# Designing a minibinder against an Hpt domain-containing protein

The target is an Hpt domain-containing protein from Gillisia hiemivivida.

Target sequence: MIFLENILFHHLKKKEIETAPIATNSLHFDKQELMDKLEGDEEAYAELMEMVKANLIDIQNKLDLAIEAEEIEDVRKVAHALKGSSLNCCFYVLKDLSLSLEHIDTHDKSVLLSRNNDIKKEIQIVLELI

Starting binder sequence: SEEEEEEEEEEIAEDLLNQARGYYRELEREMNKPGNSRRKRRLERILRFLVEAIVDNYPYLSEEYRRFLRDVMRAVEEAEEELEEEEEEQ

This is the structural model for those sequences.
């Protein structure tokens, strides 16, 4: 009974997240978790987010260049950097996208461009939330 | 190779390291002055966040950078101790 209830709860929670485009902004950006790391310091938060905005834009540009040059190792390096920034800033969707790209095992440019487009869309979501 | 990994990570982390260096210098300047506890606390929190981000995500930095990060954390801890003493006196 308890085991079956835990499986069902996990499945329903996963499905709710996938079908609730606005209700789970914390997966895009868990602001409260980041604020807890900063001990509630709104001024530190604001200053860090200006730095993060610049960093995300720079990463997006580097990823564009690496994919256009078809340099898969540069793509992986940039994805690794994006994953790190995402984890420390509590950007969990962006972390998942960057982790997937970091471990990509294809040189297919159309696949890389599709992943880059997904990352660009997520960066825009994050930029609106911070 | 280990040297290649260090060069690659240092290139990727360079912007974060430069930002940490800037905040570290700013904290040092503020610690030479009395008062301004809110600014000192903000700088301490930003530096702690940056150092943890760098250490967690770039394990293959050169010894020079690792010494720098240790120096930064020492300054952060000294600032925290001073700020806690100031709060207790109030």
């Amino acid at each position: 009974m308890i085991f079956l209830e835990n499986i069902l709860f996990h499945h329903l929670k996963k499905k709710e997240i996938e079908t609730a485009p606005i209700a789970t902004n914390s997966l895009h950006f868990d602001k409260q978790e980041l604020m807890d790391k900063l001990e509630g310091d709104e001024e530190a938060y604001a200053e860090l987010m200006e730095m993060v905005k610049a960093n995300l834009i720079d990463i997006q540009n580097k990823l564009d260049l690496a994919i256009e040059a078809e340099e898969i190792e540069d793509v992986r390096k940039v994805a690794h950097a994006l994953k790190g920034s995402s984890l420390n800033c509590c950007f969990y969707v962006l972390k998942d996208l960057s982790l997937s790209l970091e471990h990509i095992d294809t040189h297919d440019k159309s696949v890389l461009l599709s992943r880059n487009n997904d990352i660009k869309k997520e960066i825009q979501i994050v930029l609106e939330l911070i | 190779s280990e040297e290649e990994e260090e060069e690659e990570e240092e290139e990727i982390a360079e912007d974060l390291l430069n930002q940490a260096r800037g905040y570290y210098r700013e904290l040092e300047r503020e610690m030479n002055k009395p008062g301004n506890s809110r600014r000192k606390r903000r700088l301490e929190r930003i530096l702690r966040f940056l150092v943890e981000a760098i250490v967690d995500n770039y394990p293959y930095l050169s010894e020079e950078y690792r010494r720098f990060l240790r120096d930064v954390m020492r300054a952060v801890e000294e600032a925290e101790e001073e700020l806690e003493e100031e709060e207790e006196e109030q």

All structures and outcomes below are predictions from a structural model, plausible but never measured.

Round 1. The I12A variant had about the same predicted affinity as the starting design. Binder Ile12, in helix 1, had rested against target Lys77, and the shorter alanine made no lasting contact, suggesting that this contact was dispensable. The replacement was not kept.

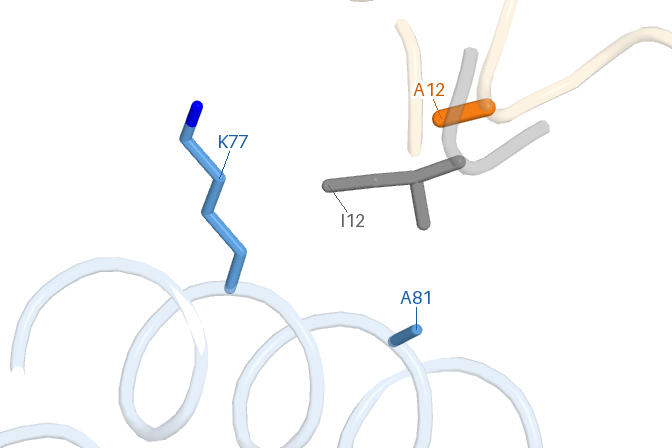
I12A near target Lys77 and Ala81, with the old side chain gray, the new one orange and target residues blue. Each close-up shows one of several predicted models, with close polar atoms joined by dashes; the description keeps to bonds found in a majority of the models.

Round 2. With E9P/F49M/Y58R, the binder was predicted to bind far less avidly, and it could not be placed reliably. Binder Phe49, in helix 2, had nestled against target Leu34, Leu48 and Asn88, whereas Glu9 and Tyr58 had little or no contact. Flexible methionine may fill that site poorly, but proline could also have disrupted helix 1.

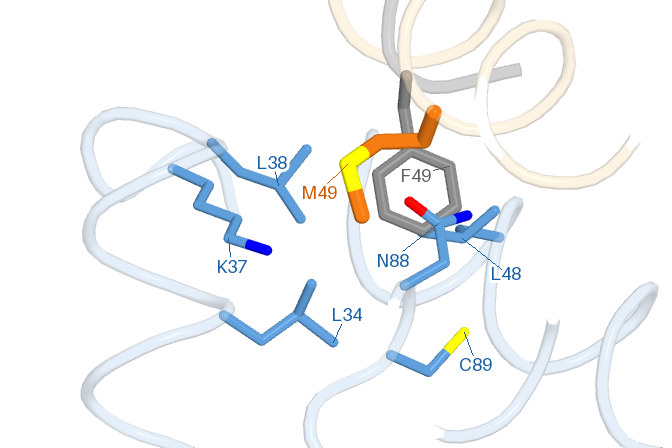
F49M with target Leu34, Leu48 and Asn88.

Round 3. A53S was predicted to reduce affinity. Serine at this helix 2 position lay against target Asn88 just as alanine had, so the contacts did not explain the loss.

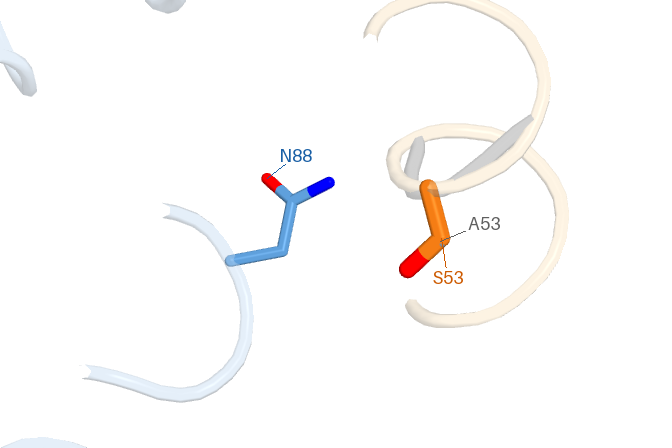
A53S beside target Asn88.

Round 4. Swapped into the starting design, R38F/R42E/I46P severely impaired predicted binding and left the binding mode uncertain. In binder helix 2, Arg38 had formed a salt bridge with target Glu43, Arg42 had bridged to Glu43 and Glu47, and Ile46 had contacted Ala44, Glu47 and Leu48. Removing positive charge, adding an acid and putting proline in a helix could each have hurt.

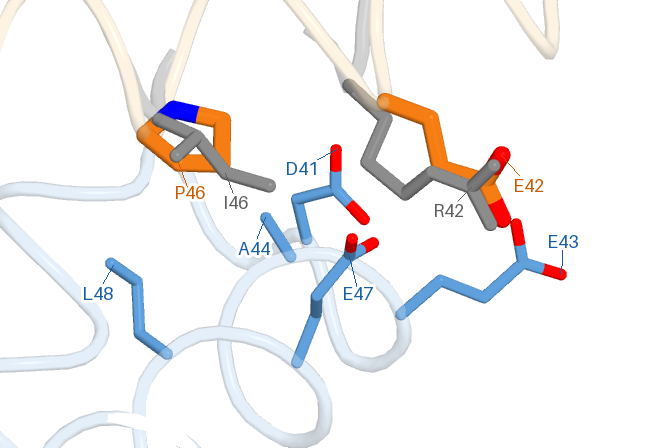
R42E and I46P with target Glu43, Ala44, Glu47 and Leu48.

Round 5. What A53I did to predicted binding was weaken it. Isoleucine still met target Asn88, but the binder shifted, and its Ile12 and Tyr23 lost their packing against target Lys77 and Glu47, respectively. The extra bulk may have been awkward among these particular neighbours.

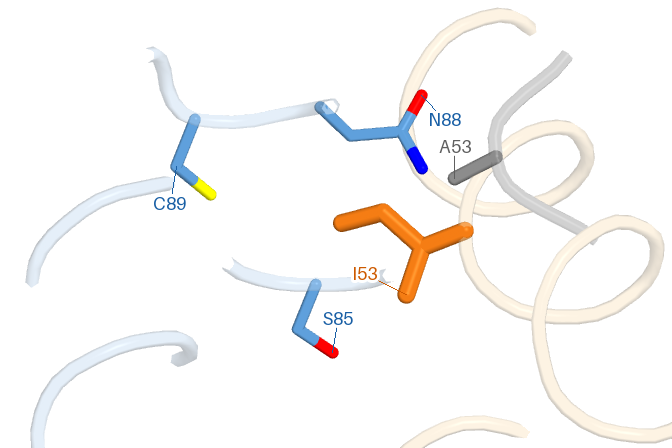
A53I with target Ser85, Asn88 and Cys89.

Round 6. For I12R/Q19E/A53N, predicted affinity was similar to that of the starting design, which stayed in place. Binder Arg12 lay against target Lys77 despite their shared positive charge, Glu19 preserved the contact with target Met51, and Asn53 only grazed target Ser85 and Asn88. The replacements were either tolerated or offset one another.

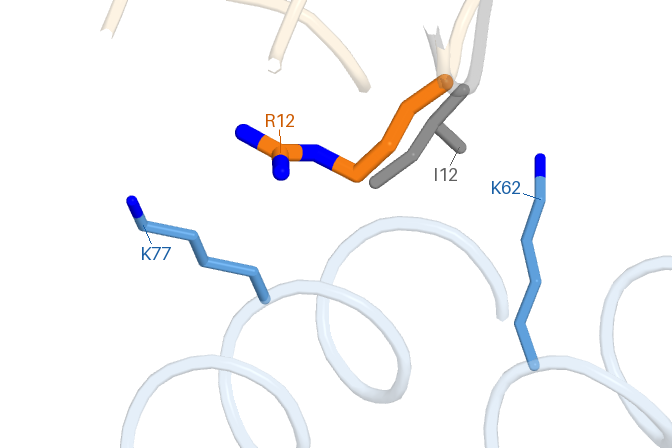
I12R with target Lys62 and Lys77.

Round 7. With R42F, the modelled binder bound far less avidly and had no dependable placement. This single replacement isolated binder Arg42. Phenylalanine offers bulk but cannot form salt bridges with target Glu43 and Glu47, so positive charge probably mattered here.

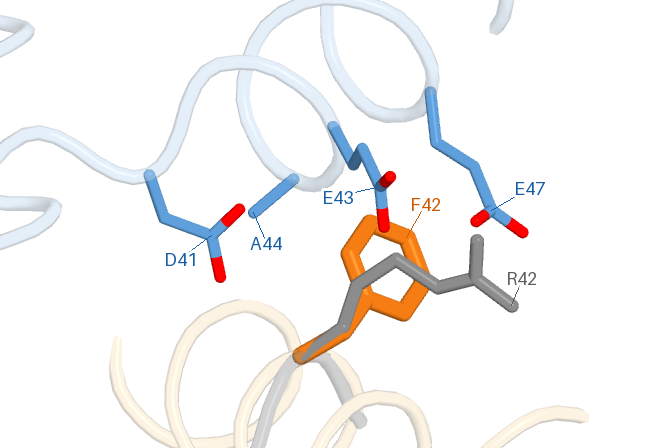
R42F with target Asp41, Glu43, Ala44 and Glu47.

Round 8. A75F came out as affinity-enhancing in the predictions and became the best design so far. Neither side chain at this helix 3 position made steady contact with the target. Binder Arg45 gained contact with target Leu38, while Arg42 lost its bridge to target Glu43. The benefit may have come indirectly, through the binder's own packing.

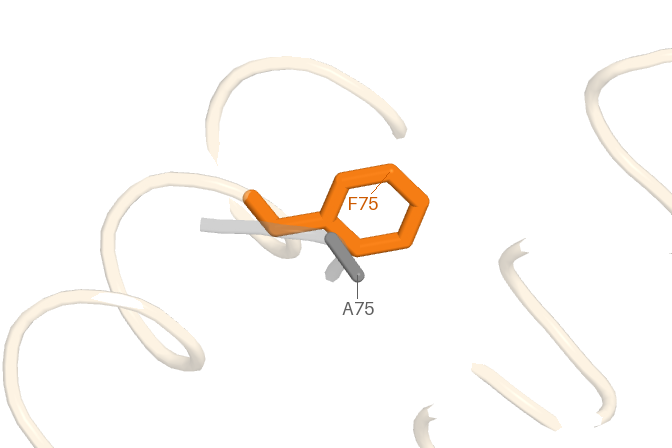
A75F, with no target residue near enough to draw.

Round 9. Added to the best design so far, E6R/E9M/N57S impaired predicted binding. Binder Asn57, in helix 2, had made hydrogen bonds involving the backbone with target His80 and Gly84, and here serine held no steady contact. Binder Met9 reached target Lys77, Arg6 stayed clear, and a shift brought Glu8 near the similarly charged target Asp74. The lost bonds or that repulsion may have contributed.

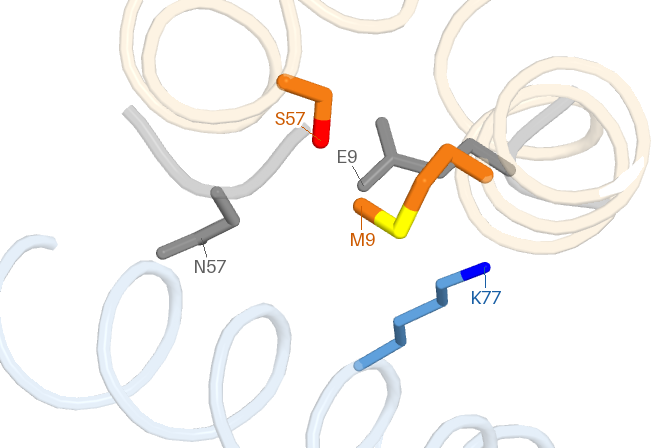
N57S and E9M, with target Lys77.

Round 10. The predicted effect of Y23A/E52D/N57S was to weaken binding. Alanine in helix 1 gave up binder Tyr23's hydrogen bond to target Glu47 and its contact with Met51. The binder shifted, with Asp52 hydrogen-bonding to target His11, and Ser57 touching target Ala81 and bonding to the Ser85 backbone. These new contacts apparently did not compensate.

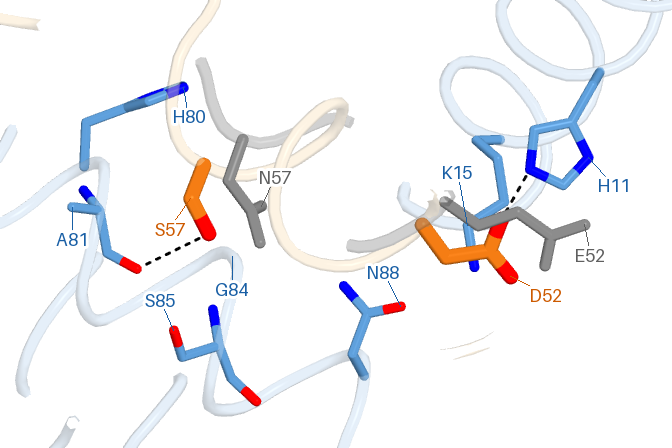
N57S and E52D with target His11, Ala81 and Ser85.

Round 11. Variant R42H/I46L/F49I had far lower predicted affinity than the best design so far, with no trustworthy position on the target. Mostly uncharged histidine would poorly replace binder Arg42's bridge to target Glu47. The other replacements reshaped side chains facing target Ala44, Leu34 and Leu48, so blame could not be apportioned.

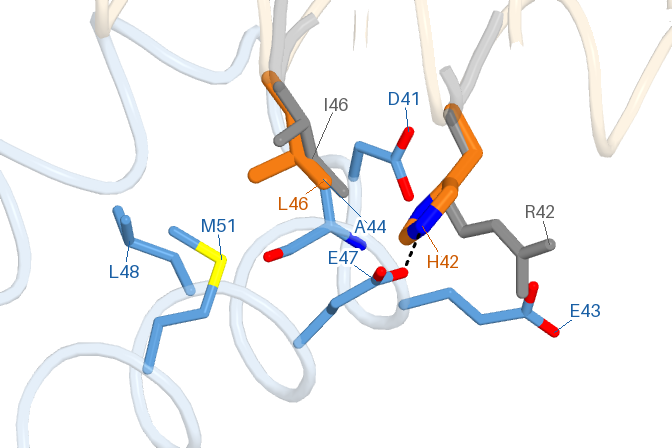
R42H and I46L with target Glu43, Ala44, Glu47 and Leu48.

Round 12. With E10R, the binder was expected to bind much as before, and the replacement was not kept. Neither side chain at this helix 1 position engaged the target, which probably made the charge reversal harmless.

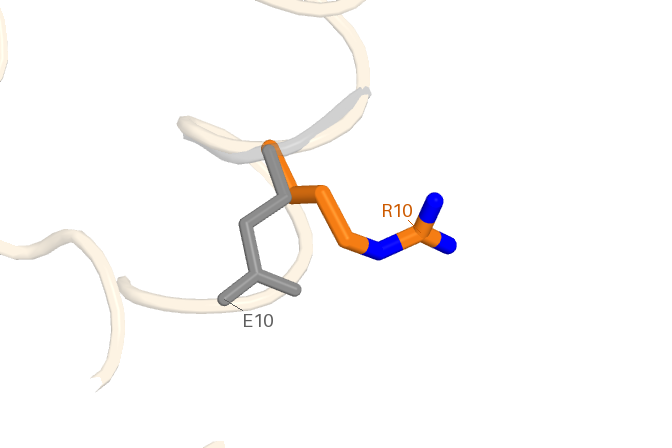
E10R, with no target residue within drawing range.

Round 13. E8N/R45M/D56N was predicted to reduce affinity sharply, leaving the complex poorly defined. Binder Arg45, in helix 2, had lain against target Leu38 and formed salt bridges with Glu39 and Asp41, which neutral methionine cannot do. Binder Glu8 and Asp56 had only brushed target Lys77 and Asn88, making R45M the likeliest cause, though it was not isolated.

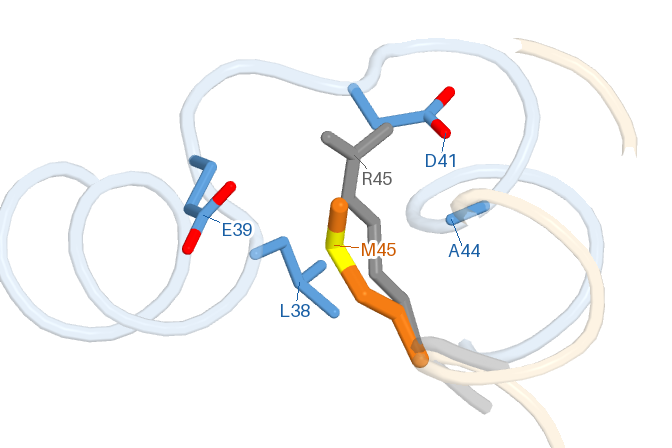
R45M with target Leu38, Glu39 and Asp41.

Round 14. Introducing I12L/F49V/N57S greatly impaired modelled binding and shifted the binder. Its Val49 kept contact with target Leu48 and made a backbone hydrogen bond to Asn88, but no longer reached Leu34. Binder Leu12 and Ser57 merely skimmed the target, near Lys77 and His80. Valine may have been too small for the hydrophobic site that phenylalanine had filled.

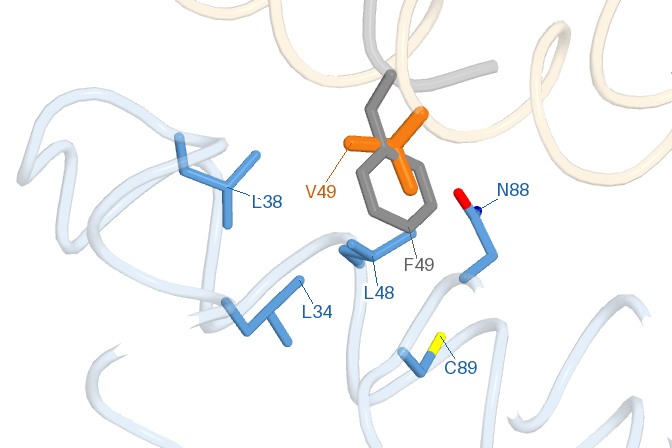
F49V with target Leu34, Leu48 and Asn88.

Round 15. What A13G/A53I/N57S did to predicted binding was strengthen it, and this became the best design so far. Binder Ser57 hydrogen-bonded to the backbone of target Ala81 and Ser85, Ile53 lay against target Asn88, and Gly13 made no steady contact. Binder Ile12 and Leu16 gained contacts with target Lys62 and Asn55, and Arg42 regained its bridge to Glu43, although Tyr23 stopped packing against Glu47. A53I and N57S had both appeared in poorer variants, so their value seemed to depend on context.

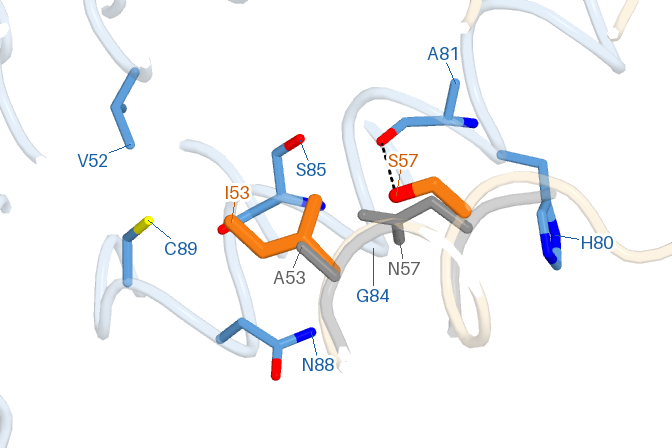
N57S and A53I with target Ala81, Ser85 and Asn88.

Round 16. For R45E, predicted affinity was far lower than for the best design so far. Binder Arg45's salt bridges to target Glu39 and Asp41 gave way to an acid facing two acids, and binder Leu50 lost contact with target Leu48. This single replacement strongly suggested that the acidic loop needed a positive partner.

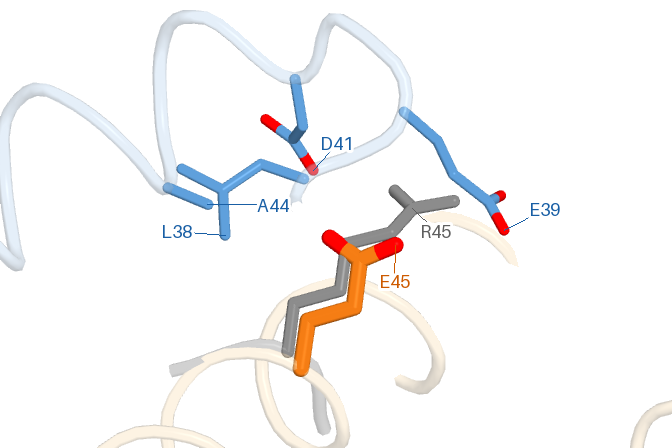
R45E with target Leu38, Glu39 and Asp41.

Round 17. With E6R/E9M/N18D, the modelled binder bound about as before, and these helix 1 replacements were set aside. Binder Met9 made new contacts with target Lys62, Asp74 and Val78, while positions 6 and 18 remained out of contact. Added contact did not guarantee an improvement.

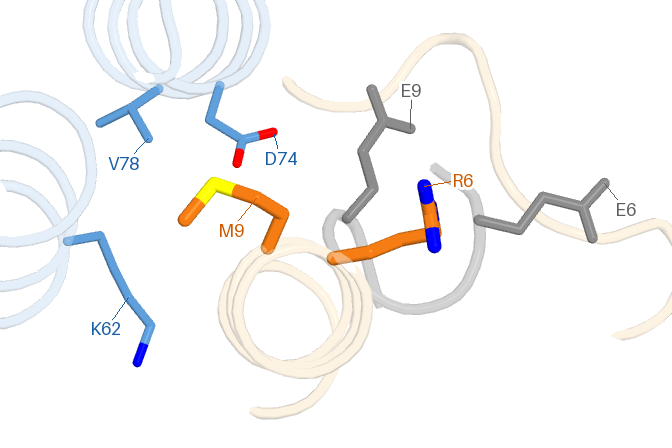
E9M and E6R, with target Lys62, Asp74 and Val78.

Round 18. R38K/I46M/E52L lowered the computed affinity. Binder Met46 met target Ala44, Glu47 and Leu48 as isoleucine had, position 38 had no steady contact before or after, and position 52 still just grazed target Asn88. The contacts offered no clear explanation, though isoleucine's compact, branched shape may fit better.

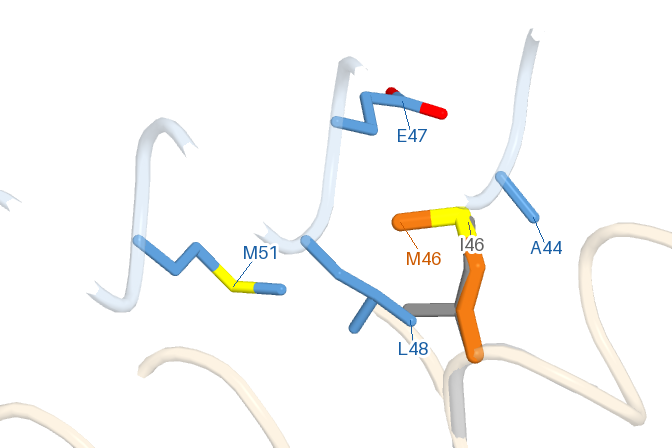
I46M with target Ala44, Glu47, Leu48 and Met51.

Round 19. Tried again on the updated best design so far, E10R left predicted binding essentially unaltered and was not kept. Binder position 10 again made no lasting contact with the target.

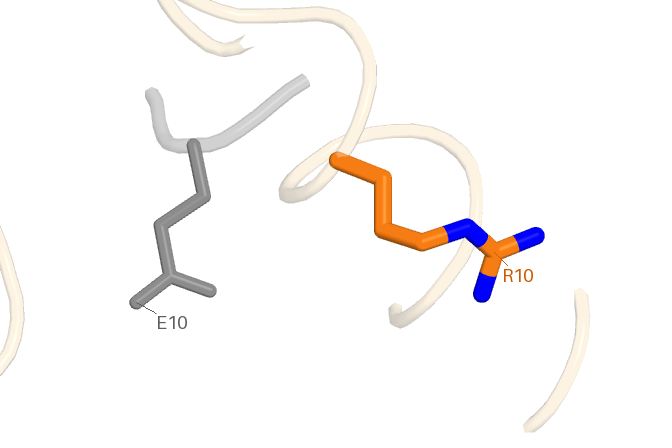
E10R, with no target residue close enough to show.

The best design overall came from round 15 and carried A13G/A53I/N57S/A75F. It was predicted to bind far better than the starting design, with a confidently modelled interface.

Final binder sequence: SEEEEEEEEEEIGEDLLNQARGYYRELEREMNKPGNSRRKRRLERILRFLVEIIVDSYPYLSEEYRRFLRDVMRFVEEAEEELEEEEEEQ

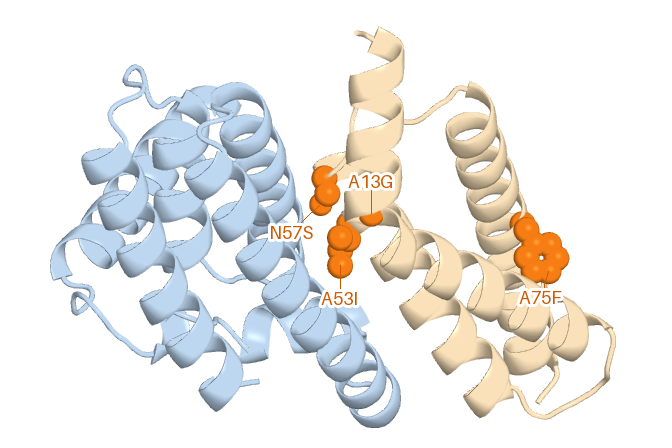
The final complex, with the target pale blue, the binder pale orange and side chains that differ from the start as orange spheres.

For this target, the predictions favored an interface carried mainly by binder helix 2. The clearest preference was for arginine at binder positions 42 and 45, facing target Glu43 and Glu47, and Glu39 and Asp41, respectively. Beside these, they favored a hydrophobic core of binder Ile46, Phe49 and Leu50 around target Leu48, with the aromatic ring also reaching Leu34, Asn88 and Cys89. The evidence for Ile46 and Phe49 came only from combined replacements, and Leu50 was never varied.

Binder Ile53 against target Asn88 and a small hydrogen-bonding Ser57 near target Ala81 and Ser85 were favored only together, alongside Gly13 and Phe75. Phe75 helped without touching the target. In helix 1, Tyr23 seemed worth keeping for target Glu47 and Met51, whereas positions 10 and 12 looked tolerant. The predictions argued against neutral or acidic residues at binder positions 42 and 45 and, less directly, against prolines within the helices or a smaller side chain at position 49.